# Side-chain replacements in a nanobody against a Bacillaceae glutaredoxin subunit

The target is the class Ib ribonucleoside-diphosphate reductase glutaredoxin subunit from Bacillaceae.

Target sequence: MTKQSVTIYSHDQSQKSQRLKEQLDVWGVNYKEKNITDNPNYLLELQKQGVFATPAIFIDDTCIEGLQLDRIKHELQI

Starting nanobody, numbered sequentially along the chain: QVQLQESGGGSVQAGGSLRLSCVASGSIGIIIVMDWYRQAPGKQRELVAGITSRGRIAYGDFVKGRFTISRDNAKNTVYLQMDSLKPEDTAVYYCAALIENPDDNGVPYWGHGTQVTVSS

Co-folded model of the target and the binder:
């Protein structure tokens, strides 16, 4: 397993955000969570990168919007 | 099927005040964030202010305490009180919202924009 940087942008009232976190935990993936409901600056970070959907996951430089688990698993090489 | 409608723009002398409103309507789910952006001719769009469903607030660096964002959840409305206006605040101001419902991902919606013009 390469040392990939994994960051998710989430919000509290999202079932998809919760499911993404649960799936990453099942896969044993270490990640940093930026919860937009706690800090609107995280949404600004997404908008500056041209990403407008949550949850969003960044794996190194690759962004995957929404709950695209098959695509995420592929990018994580697991 | 969400629409955002800005209002309250107009012309004002430097040092004056304006209050912008943005009303969200349609098939509204959970409004996660409502933001104000602005874009002046020849410049990139920039964040003015944002407020989350938990009441967290952020401002663009240029605001310097002159603007205040607030939200009325019962009316699905966000306000931007703009005080001590300067000619460099002249721009089109856009409302944006990040909204989630069972049928959508958390996807932003944008208003049409309202012109703010500040004269010297």
């Amino acid at each position: 397993m390469t040392k990939q940087s994994v960051t998710i942008y989430s919000h509290d009232q999202s079932q998809k955000s919760q499911r993404l976190k649960e799936q990453l935990d099942v896969w044993g993936v270490n990640y940093k969570e930026k919860n937009i409901t706690d800090n609107p600056n995280y949404l600004l970070e997404l908008q500056k990168q041209g990403v407008f959907a949550t949850p969003a996951i960044f794996i190194d430089d690759t962004c995957i919007e929404g709950l695209q688990l098959d695509r995420i698993k592929h990018e994580l090489q697991i | 099927q969400v629409q955002l409608q800005e209002s309250g723009g107009g012309s004002v002398q430097a040092g004056g005040s304006l209050r912008l409103s943005c009303v969200a309507s349609g098939s509204i789910g959970i409004i996660i964030v409502m933001d104000w952006y602005r874009q002046a001719p020849g410049k990139q769009r920039e964040l003015v202010a944002g407020i989350t469903s938990r009441g967290r607030i952020a401002y663009g660096d240029f605001v310097k305490g002159r603007f205040t964002i607030s939200r009325d959840n019962a009316k699905n409305t966000v306000y931007l009180q703009m005080d001590s206006l300067k000619p460099e605040d002249t721009a089109v101001y856009y409302c944006a919202a990040l909204i989630e419902n069972p049928d959508d991902n958390g996807v932003p919606y944008w208003g049409h924009g309202t012109q703010v013009t500040v004269s010297s």

All structures and outcomes here come from computed predictions, not from measurements.

## Asp35→Arg

What happens when the binder's Asp35, in CDR1, becomes arginine?

Result: Predicted binding is weaker. Asp35 only grazes target Leu43, and with the longer, oppositely charged arginine the binder cannot be placed reliably, so contacts offer no explanation. The starting design remains the reference, the best so far, on which the next variant is built.

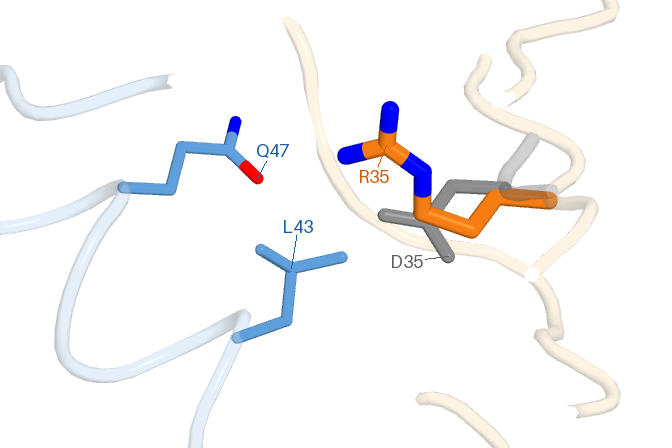
Asp35→Arg near target Leu43 and Gln47, with the old side chain gray, the new one orange and target residues blue. These views use one predicted model apiece and draw its polar contacts as dashes; the description keeps to bonds found in a majority of the models.

## Ile30→Arg

How does arginine fare in place of Ile30 in CDR1?

Result: Predicted affinity rises sharply, and this variant becomes the reference. Isoleucine simply rests against target Gln13. Arginine keeps that packing and adds hydrogen bonds to the backbone of target Asp12 and Gln13. Its long, donor-rich side chain probably suits the exposed carbonyls of this loop.

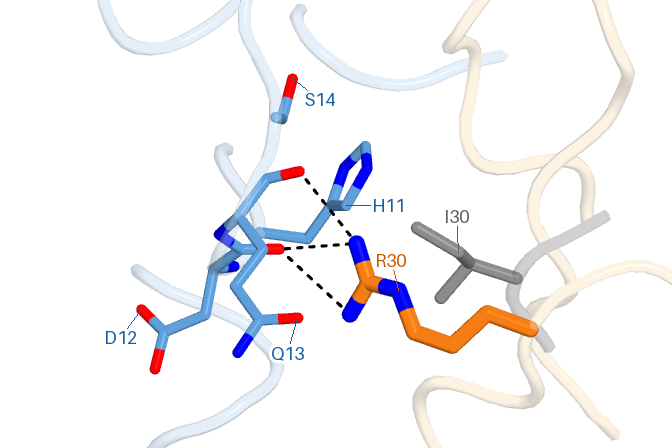
Ile30→Arg beside the target loop from His11 to Ser14.

## Ile32→Leu and Pro108→Ile

What comes of leucine at CDR1 position 32 with isoleucine at CDR3 position 108?

Result: Predicted binding is essentially unchanged, and neither replacement is kept. Leu32 still meets target His11 and also reaches Thr37. Ile108 extends proline's packing on target Phe52 to Leu43 and Leu46, and forms a backbone hydrogen bond with Phe52. Binder Arg30 loses its bond to the target's Gln13 backbone, which may offset these gains.

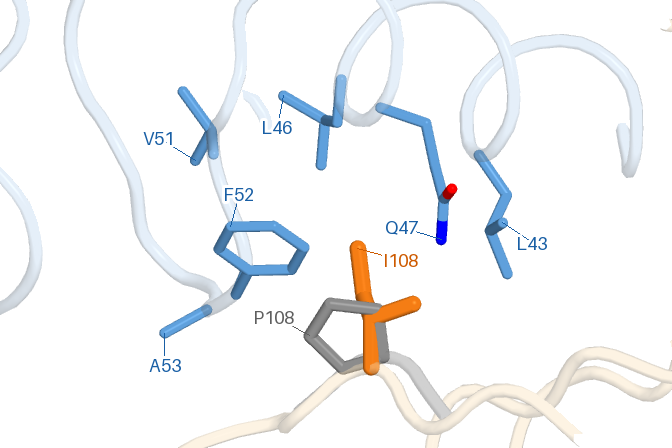
Pro108→Ile among target Leu43, Leu46 and Phe52.

## Ala58→Tyr and Ala96→Ile

How does the binder respond when both these alanines are enlarged?

Result: The variant comes out far behind in the prediction and is dropped. Tyr58, in CDR2, keeps alanine's contact with target Pro40 and adds Asn41. Ile96, in CDR3, skims target Leu43 as alanine does, and also Gln47. The added bulk may fit poorly, but the contacts do not explain the loss.

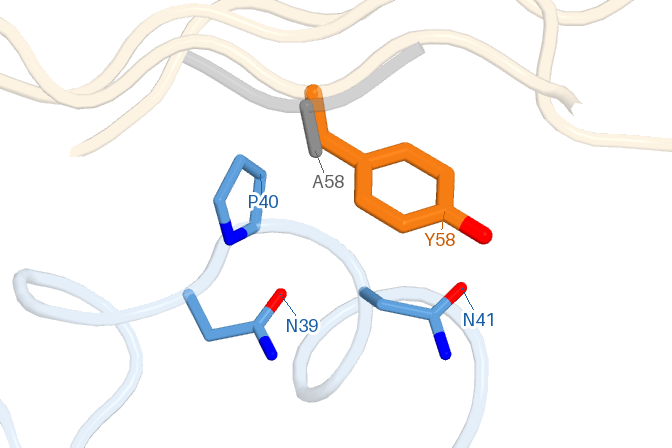
Ala58→Tyr beside target Asn39, Pro40 and Asn41.

## Asp35→Ser and Glu100→Thr

What if two acidic binder residues become small hydroxyl-bearing ones?

Result: Predicted binding is reduced, so the reference stands. In CDR3, Glu100 hydrogen-bonds to target His11, which the shorter threonine hardly reaches. Ser35 has no lasting target contact, and binder Val33, Tyr37 and Asp104 lose interactions too. Either replacement could be responsible.

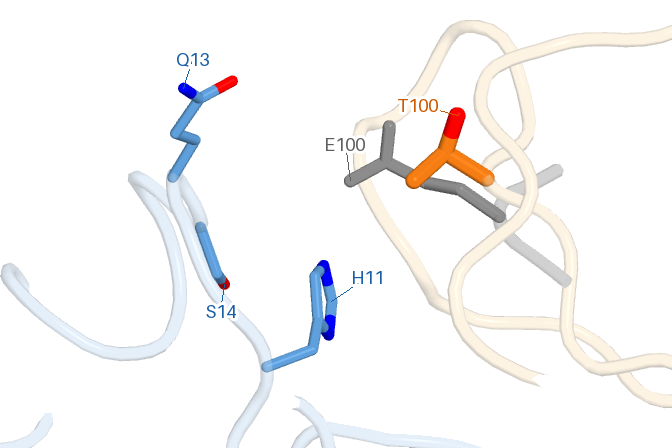
Glu100→Thr near target His11, Gln13 and Ser14.

## Asp35→Ala and Leu98→Arg

Where does alanine at 35, paired with arginine at CDR3 position 98, leave the binder?

Result: It is about level with the reference in the prediction and is not adopted. Leu98 lies against target Ile36 and Leu43, whereas arginine meets His11 and Ile36 and hydrogen-bonds to Thr54 and the Phe52 backbone. Ala35 stays marginal. The binder shifts and its Arg30 loses its bonds to the target backbone, suggesting one set of polar contacts is traded for another.

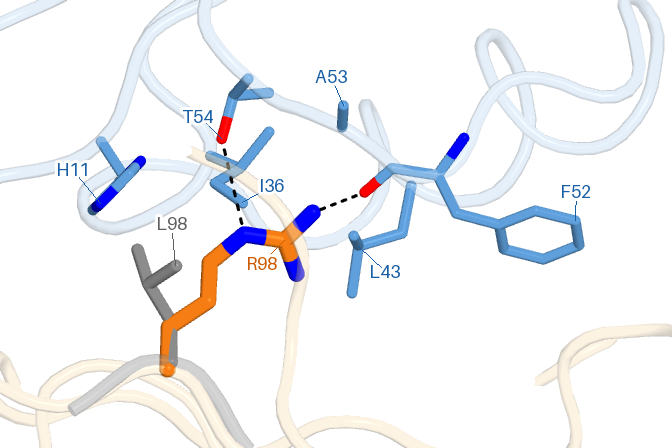
Leu98→Arg near target His11, Ile36, Phe52 and Thr54, with the old binder overlaid on the new pose.

## Glu100→Asp and Asn105→Leu

What follows from shortening Glu100 to aspartate and making Asn105 a leucine in CDR3?

Result: Predicted affinity falls steeply, and the pair is discarded. In the reference, Glu100 hydrogen-bonds to target His11 and Asn105 to target Lys16. Aspartate has less reach and leucine's side chain cannot hydrogen-bond, but the variant yields no trustworthy pose to confirm either explanation.

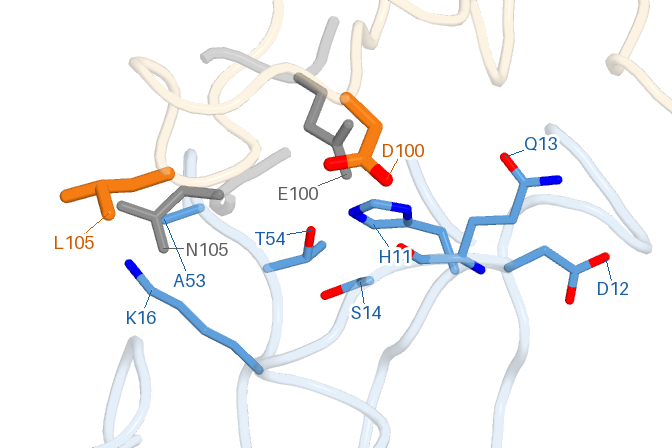
Glu100→Asp and Asn105→Leu with target His11, Lys16 and Thr54.

## Gly50→Ile and Asn105→Thr

How do isoleucine at CDR2 position 50 and threonine at 105 perform together?

Result: Predicted binding is much weaker, and neither is retained. Gly50 scarcely meets target Pro40, while isoleucine packs against Pro40, Leu43 and Leu44. However, Thr105 lacks asparagine's bond to target Lys16, and binder Arg30 loses its bonds to the target backbone. Bulk at 50 may be nudging the binder away from these polar partners.

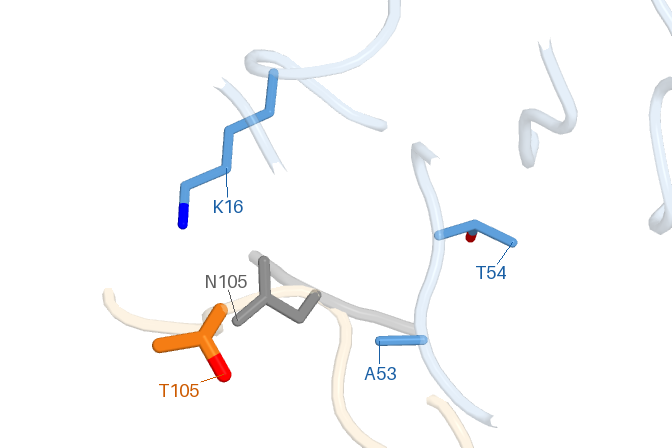
Asn105→Thr beside target Lys16, Ala53 and Thr54.

## Asp104→Asn

Does removing the charge at CDR3 position 104 matter?

Result: Predicted affinity holds about steady, and Asp104 stays. Aspartate touches target Ser14 and hydrogen-bonds to the backbone of Gln15 and Lys16, while asparagine only brushes this region. Those bonds appear dispensable, or new packing of binder Glu100 against target His11 compensates.

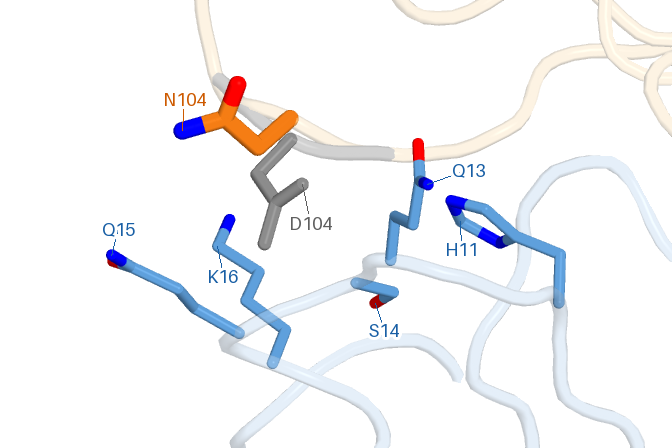
Asp104→Asn near target Ser14, Gln15 and Lys16.

## Ala58→Asn and Pro108→Ile

What does isoleucine at 108 do alongside asparagine at 58?

Result: The variant comes out ahead in the prediction and becomes the reference. Asn58 rests on target Pro40, as alanine does. Ile108 again adds target Leu43 and Leu46 and a backbone bond with Phe52, plausibly through the amide hydrogen that proline lacks. The binder's framework joins in, with Tyr37 meeting target Leu43 and Gln44 bonding to target Lys48, though some CDR1 contacts lapse. Neither replacement can be credited alone.

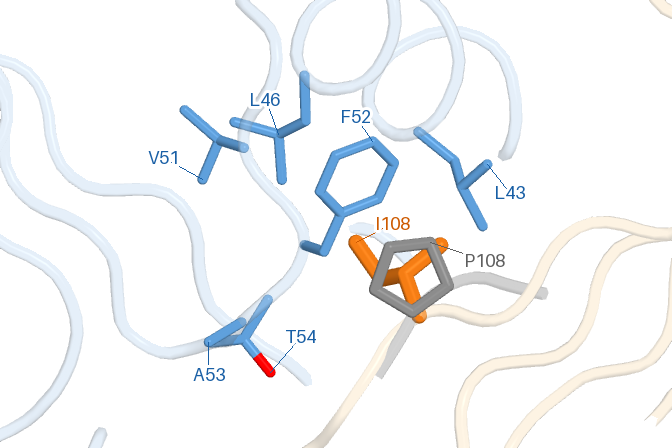
Pro108→Ile with target Leu43, Leu46, Val51 and Phe52.

## Arg56→His and Glu100→Phe

What is the effect of putting rings at these two charged binder positions?

Result: Predicted affinity falls, leaving the reference in place. In CDR2, His56 exchanges a salt bridge with target Asp38 for packing and a bond to its backbone. Phe100 lies against target His11 and Gln13 but cannot make glutamate's hydrogen bond, and binder Arg30 loses contacts with Gln13. The new packing apparently does not repay the polar losses.

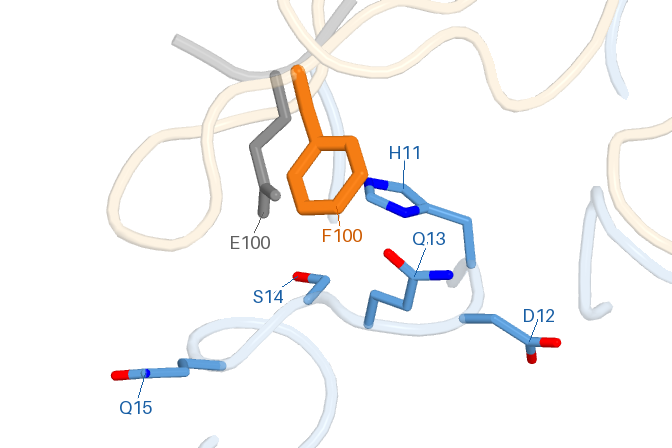
Glu100→Phe beside target His11 and Gln13.

## Ala96→Gly

How does the binder fare without the methyl group of Ala96?

Result: Predicted binding is reduced, so alanine stays. Both residues make only glancing contact with target Leu43. Elsewhere, binder Gln44 loses its bond to target Lys48, while binder Arg54 gains salt bridges. The cost may be indirect, perhaps from glycine loosening the base of CDR3.

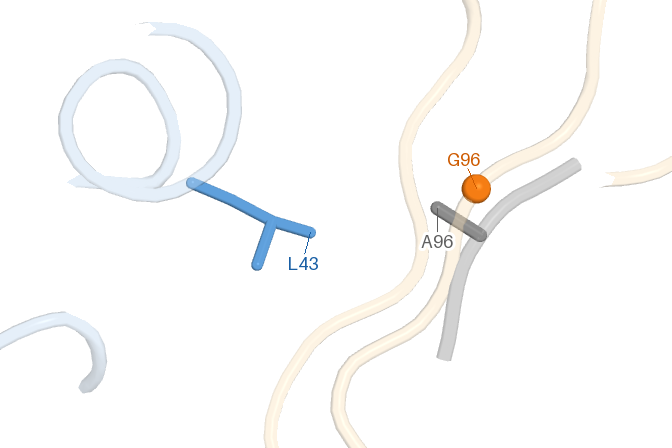
Ala96→Gly near target Leu43.

## Asp35→Glu and Leu98→Arg

What if arginine at 98 is paired with glutamate at 35?

Result: This variant lands far behind in the prediction and is set aside. In the reference, Leu98 sits against target His11 and Ile36, and Asp35 skims target Pro40 and Leu43. No dependable pose emerges for the variant. Arg98 is tolerated alongside Ala35, which casts suspicion on the longer glutamate, although that comparison involves an earlier reference.

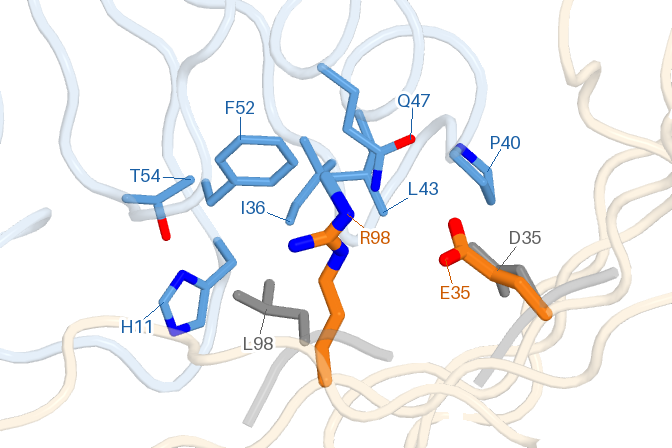
Asp35→Glu and Leu98→Arg with target His11, Ile36, Pro40 and Leu43.

## Val33→Arg and Val107→Ile

What comes of arginine at CDR1 position 33 with isoleucine at CDR3 position 107?

Result: Predicted binding is stronger, and both replacements enter the reference. Val33 hardly reaches the target, but arginine lies along target Ile36 and Pro40 and hydrogen-bonds to the Thr37 backbone. Ile107 trades a faint touch on target Phe52 for packing against Ala53. Both seem to fill underused space, though their contributions cannot be separated.

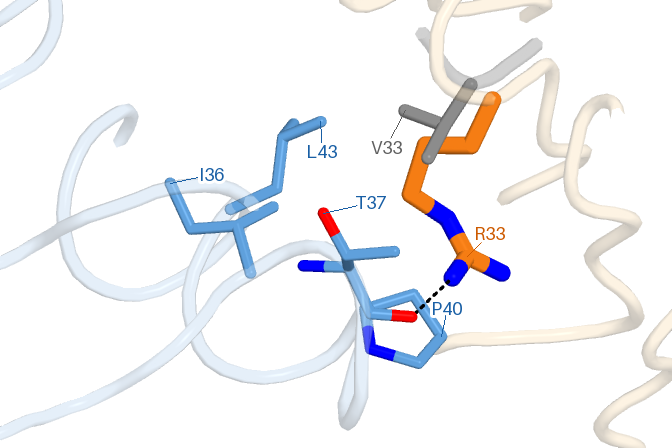
Val33→Arg among target Ile36, Thr37, Pro40 and Leu43.

## Gly106→Leu

What happens when Gly106 in CDR3 acquires a leucine side chain?

Result: Predicted affinity falls sharply, and glycine is kept. Glycine's backbone pairing with target Thr54 survives, and leucine adds contact with target Ser14. Yet binder Arg30, Arg33 and Tyr37 lose contacts with target Gln13, Ile36 and Leu43, respectively. Making room for leucine may disturb the wider interface.

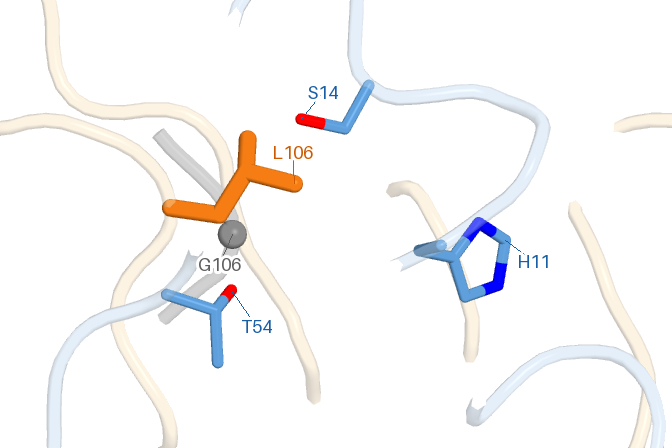
Gly106→Leu near target His11, Ser14 and Thr54.

## Gly106→His

How does the more polar histidine do at the same position?

Result: Predicted binding is greatly reduced, and the reference holds. Histidine keeps the pairing with target Thr54, touches Ser14 and hydrogen-bonds to His11. Binder Arg33 and Tyr37 lose the same packing as with leucine, which points to size more than polarity.

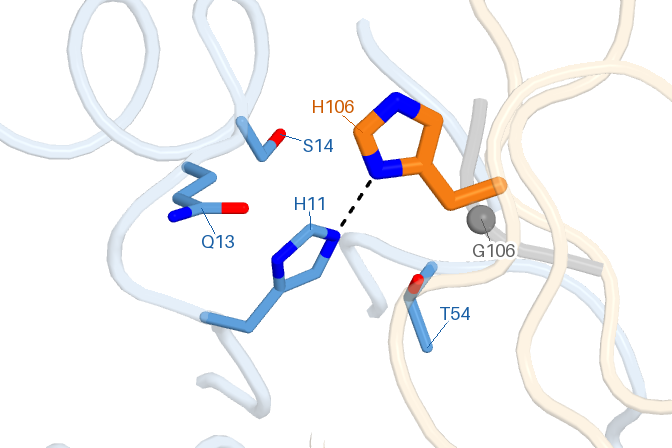
Gly106→His beside target His11, Ser14 and Thr54.

## Arg33→Trp and Gly106→Trp

Where do tryptophans at both 33 and 106 take the binder?

Result: It comes out far behind in the prediction, and neither is carried forward. Trp33 covers much the same patch as arginine, target Ile36, Thr37 and Pro40. Trp106 keeps the bond with target Thr54 and presses on His11, Gln13 and Ser14, while binder Arg30 and Glu100 lose hydrogen bonds to that loop. Crowding at 106 fits the other variants there, but Trp33 may contribute.

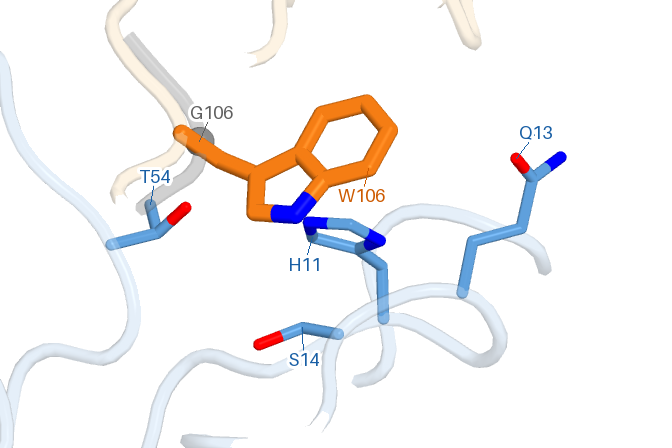
Gly106→Trp with target His11, Gln13, Ser14 and Thr54.

## Asn58→His and Asn105→Thr

What follows when these binder asparagines become histidine and threonine?

Result: Predicted binding is effectively unchanged, so both asparagines remain. His58 still rests on target Pro40 and adds a bond to the Asp38 backbone. Thr105 here preserves the hydrogen bond to target Lys16, which also gains a salt bridge with binder Asp103. Threonine thus seems tolerable at 105 in this setting, hinting that Ile50 drives the earlier loss.

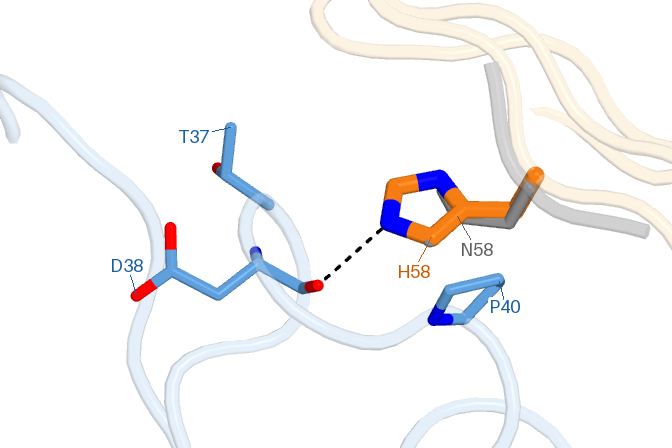
Asn58→His near target Thr37, Asp38 and Pro40.

## Asn58→Ala and Ile108→Pro

What if binder positions 58 and 108 return to their starting residues?

Result: Predicted affinity stays about the same, and the reference keeps Asn58 and Ile108. Ala58 still meets target Pro40. Proline retains packing on target Phe52 but gives up the backbone bond and the contacts with Leu43 and Leu46. The pair's earlier advantage may matter less once Arg33 and Ile107 are present, though the contacts do not settle this.

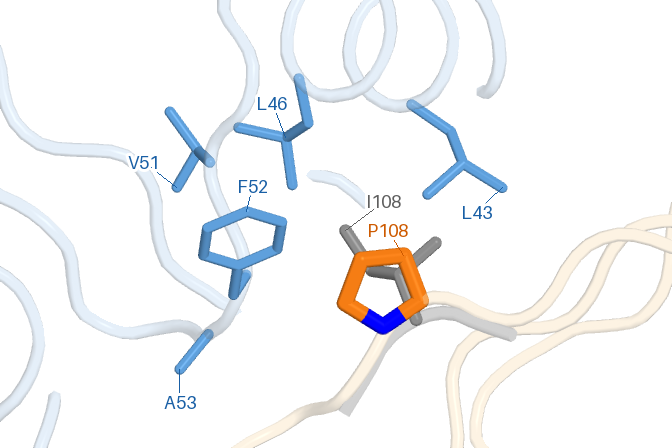
Ile108→Pro among target Leu43, Leu46 and Phe52.

## The final design

The best design overall carries Ile30→Arg, Val33→Arg, Ala58→Asn, Val107→Ile and Pro108→Ile. Its predicted binding is much stronger than that of the starting nanobody, and its interface is modelled with confidence.

Final sequence: QVQLQESGGGSVQAGGSLRLSCVASGSIGRIIRMDWYRQAPGKQRELVAGITSRGRINYGDFVKGRFTISRDNAKNTVYLQMDSLKPEDTAVYYCAALIENPDDNGIIYWGHGTQVTVSS

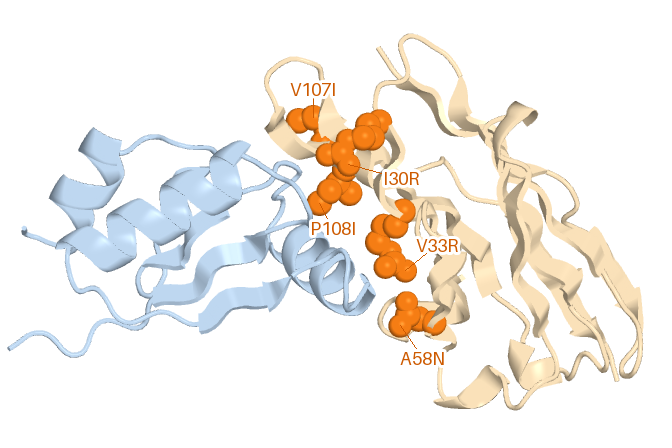
The whole final complex, with the target pale blue, the binder pale orange and side chains that differ from the start as orange spheres.

## What does this target want from a binder?

Along the target's His11 to Lys16 stretch, the predictions favor hydrogen-bonding side chains with enough reach. Binder Arg30, bonding to target Gln13, is the clearest case because its gain comes from a single replacement. Binder Glu100 and Asn105 serve target His11 and Lys16, although they are only tested in paired replacements.

Around target Ile36, Thr37 and Pro40, the favored design combines packing and a backbone-directed hydrogen bond from binder Arg33, flanked by Ile32, Asn58 and Leu98. Binder Gly106, Ile107 and Ile108 run along target Phe52 to Thr54, supplying backbone pairing and hydrophobic contact, with proline also acceptable at 108 when paired with Ala58. The binder's framework residues Tyr37, Leu47 and Trp110 cover the target helix from Pro40 to Gln47 with aromatic and aliphatic side chains.

The predictions favor keeping glycine at binder position 106 and alanine at 96. They disfavor longer side chains at 35 and, on less direct evidence, isoleucine at 50 and the loss of glutamate at 100. Extra local contact often comes at the expense of interactions elsewhere, so a replacement is best judged across the whole interface.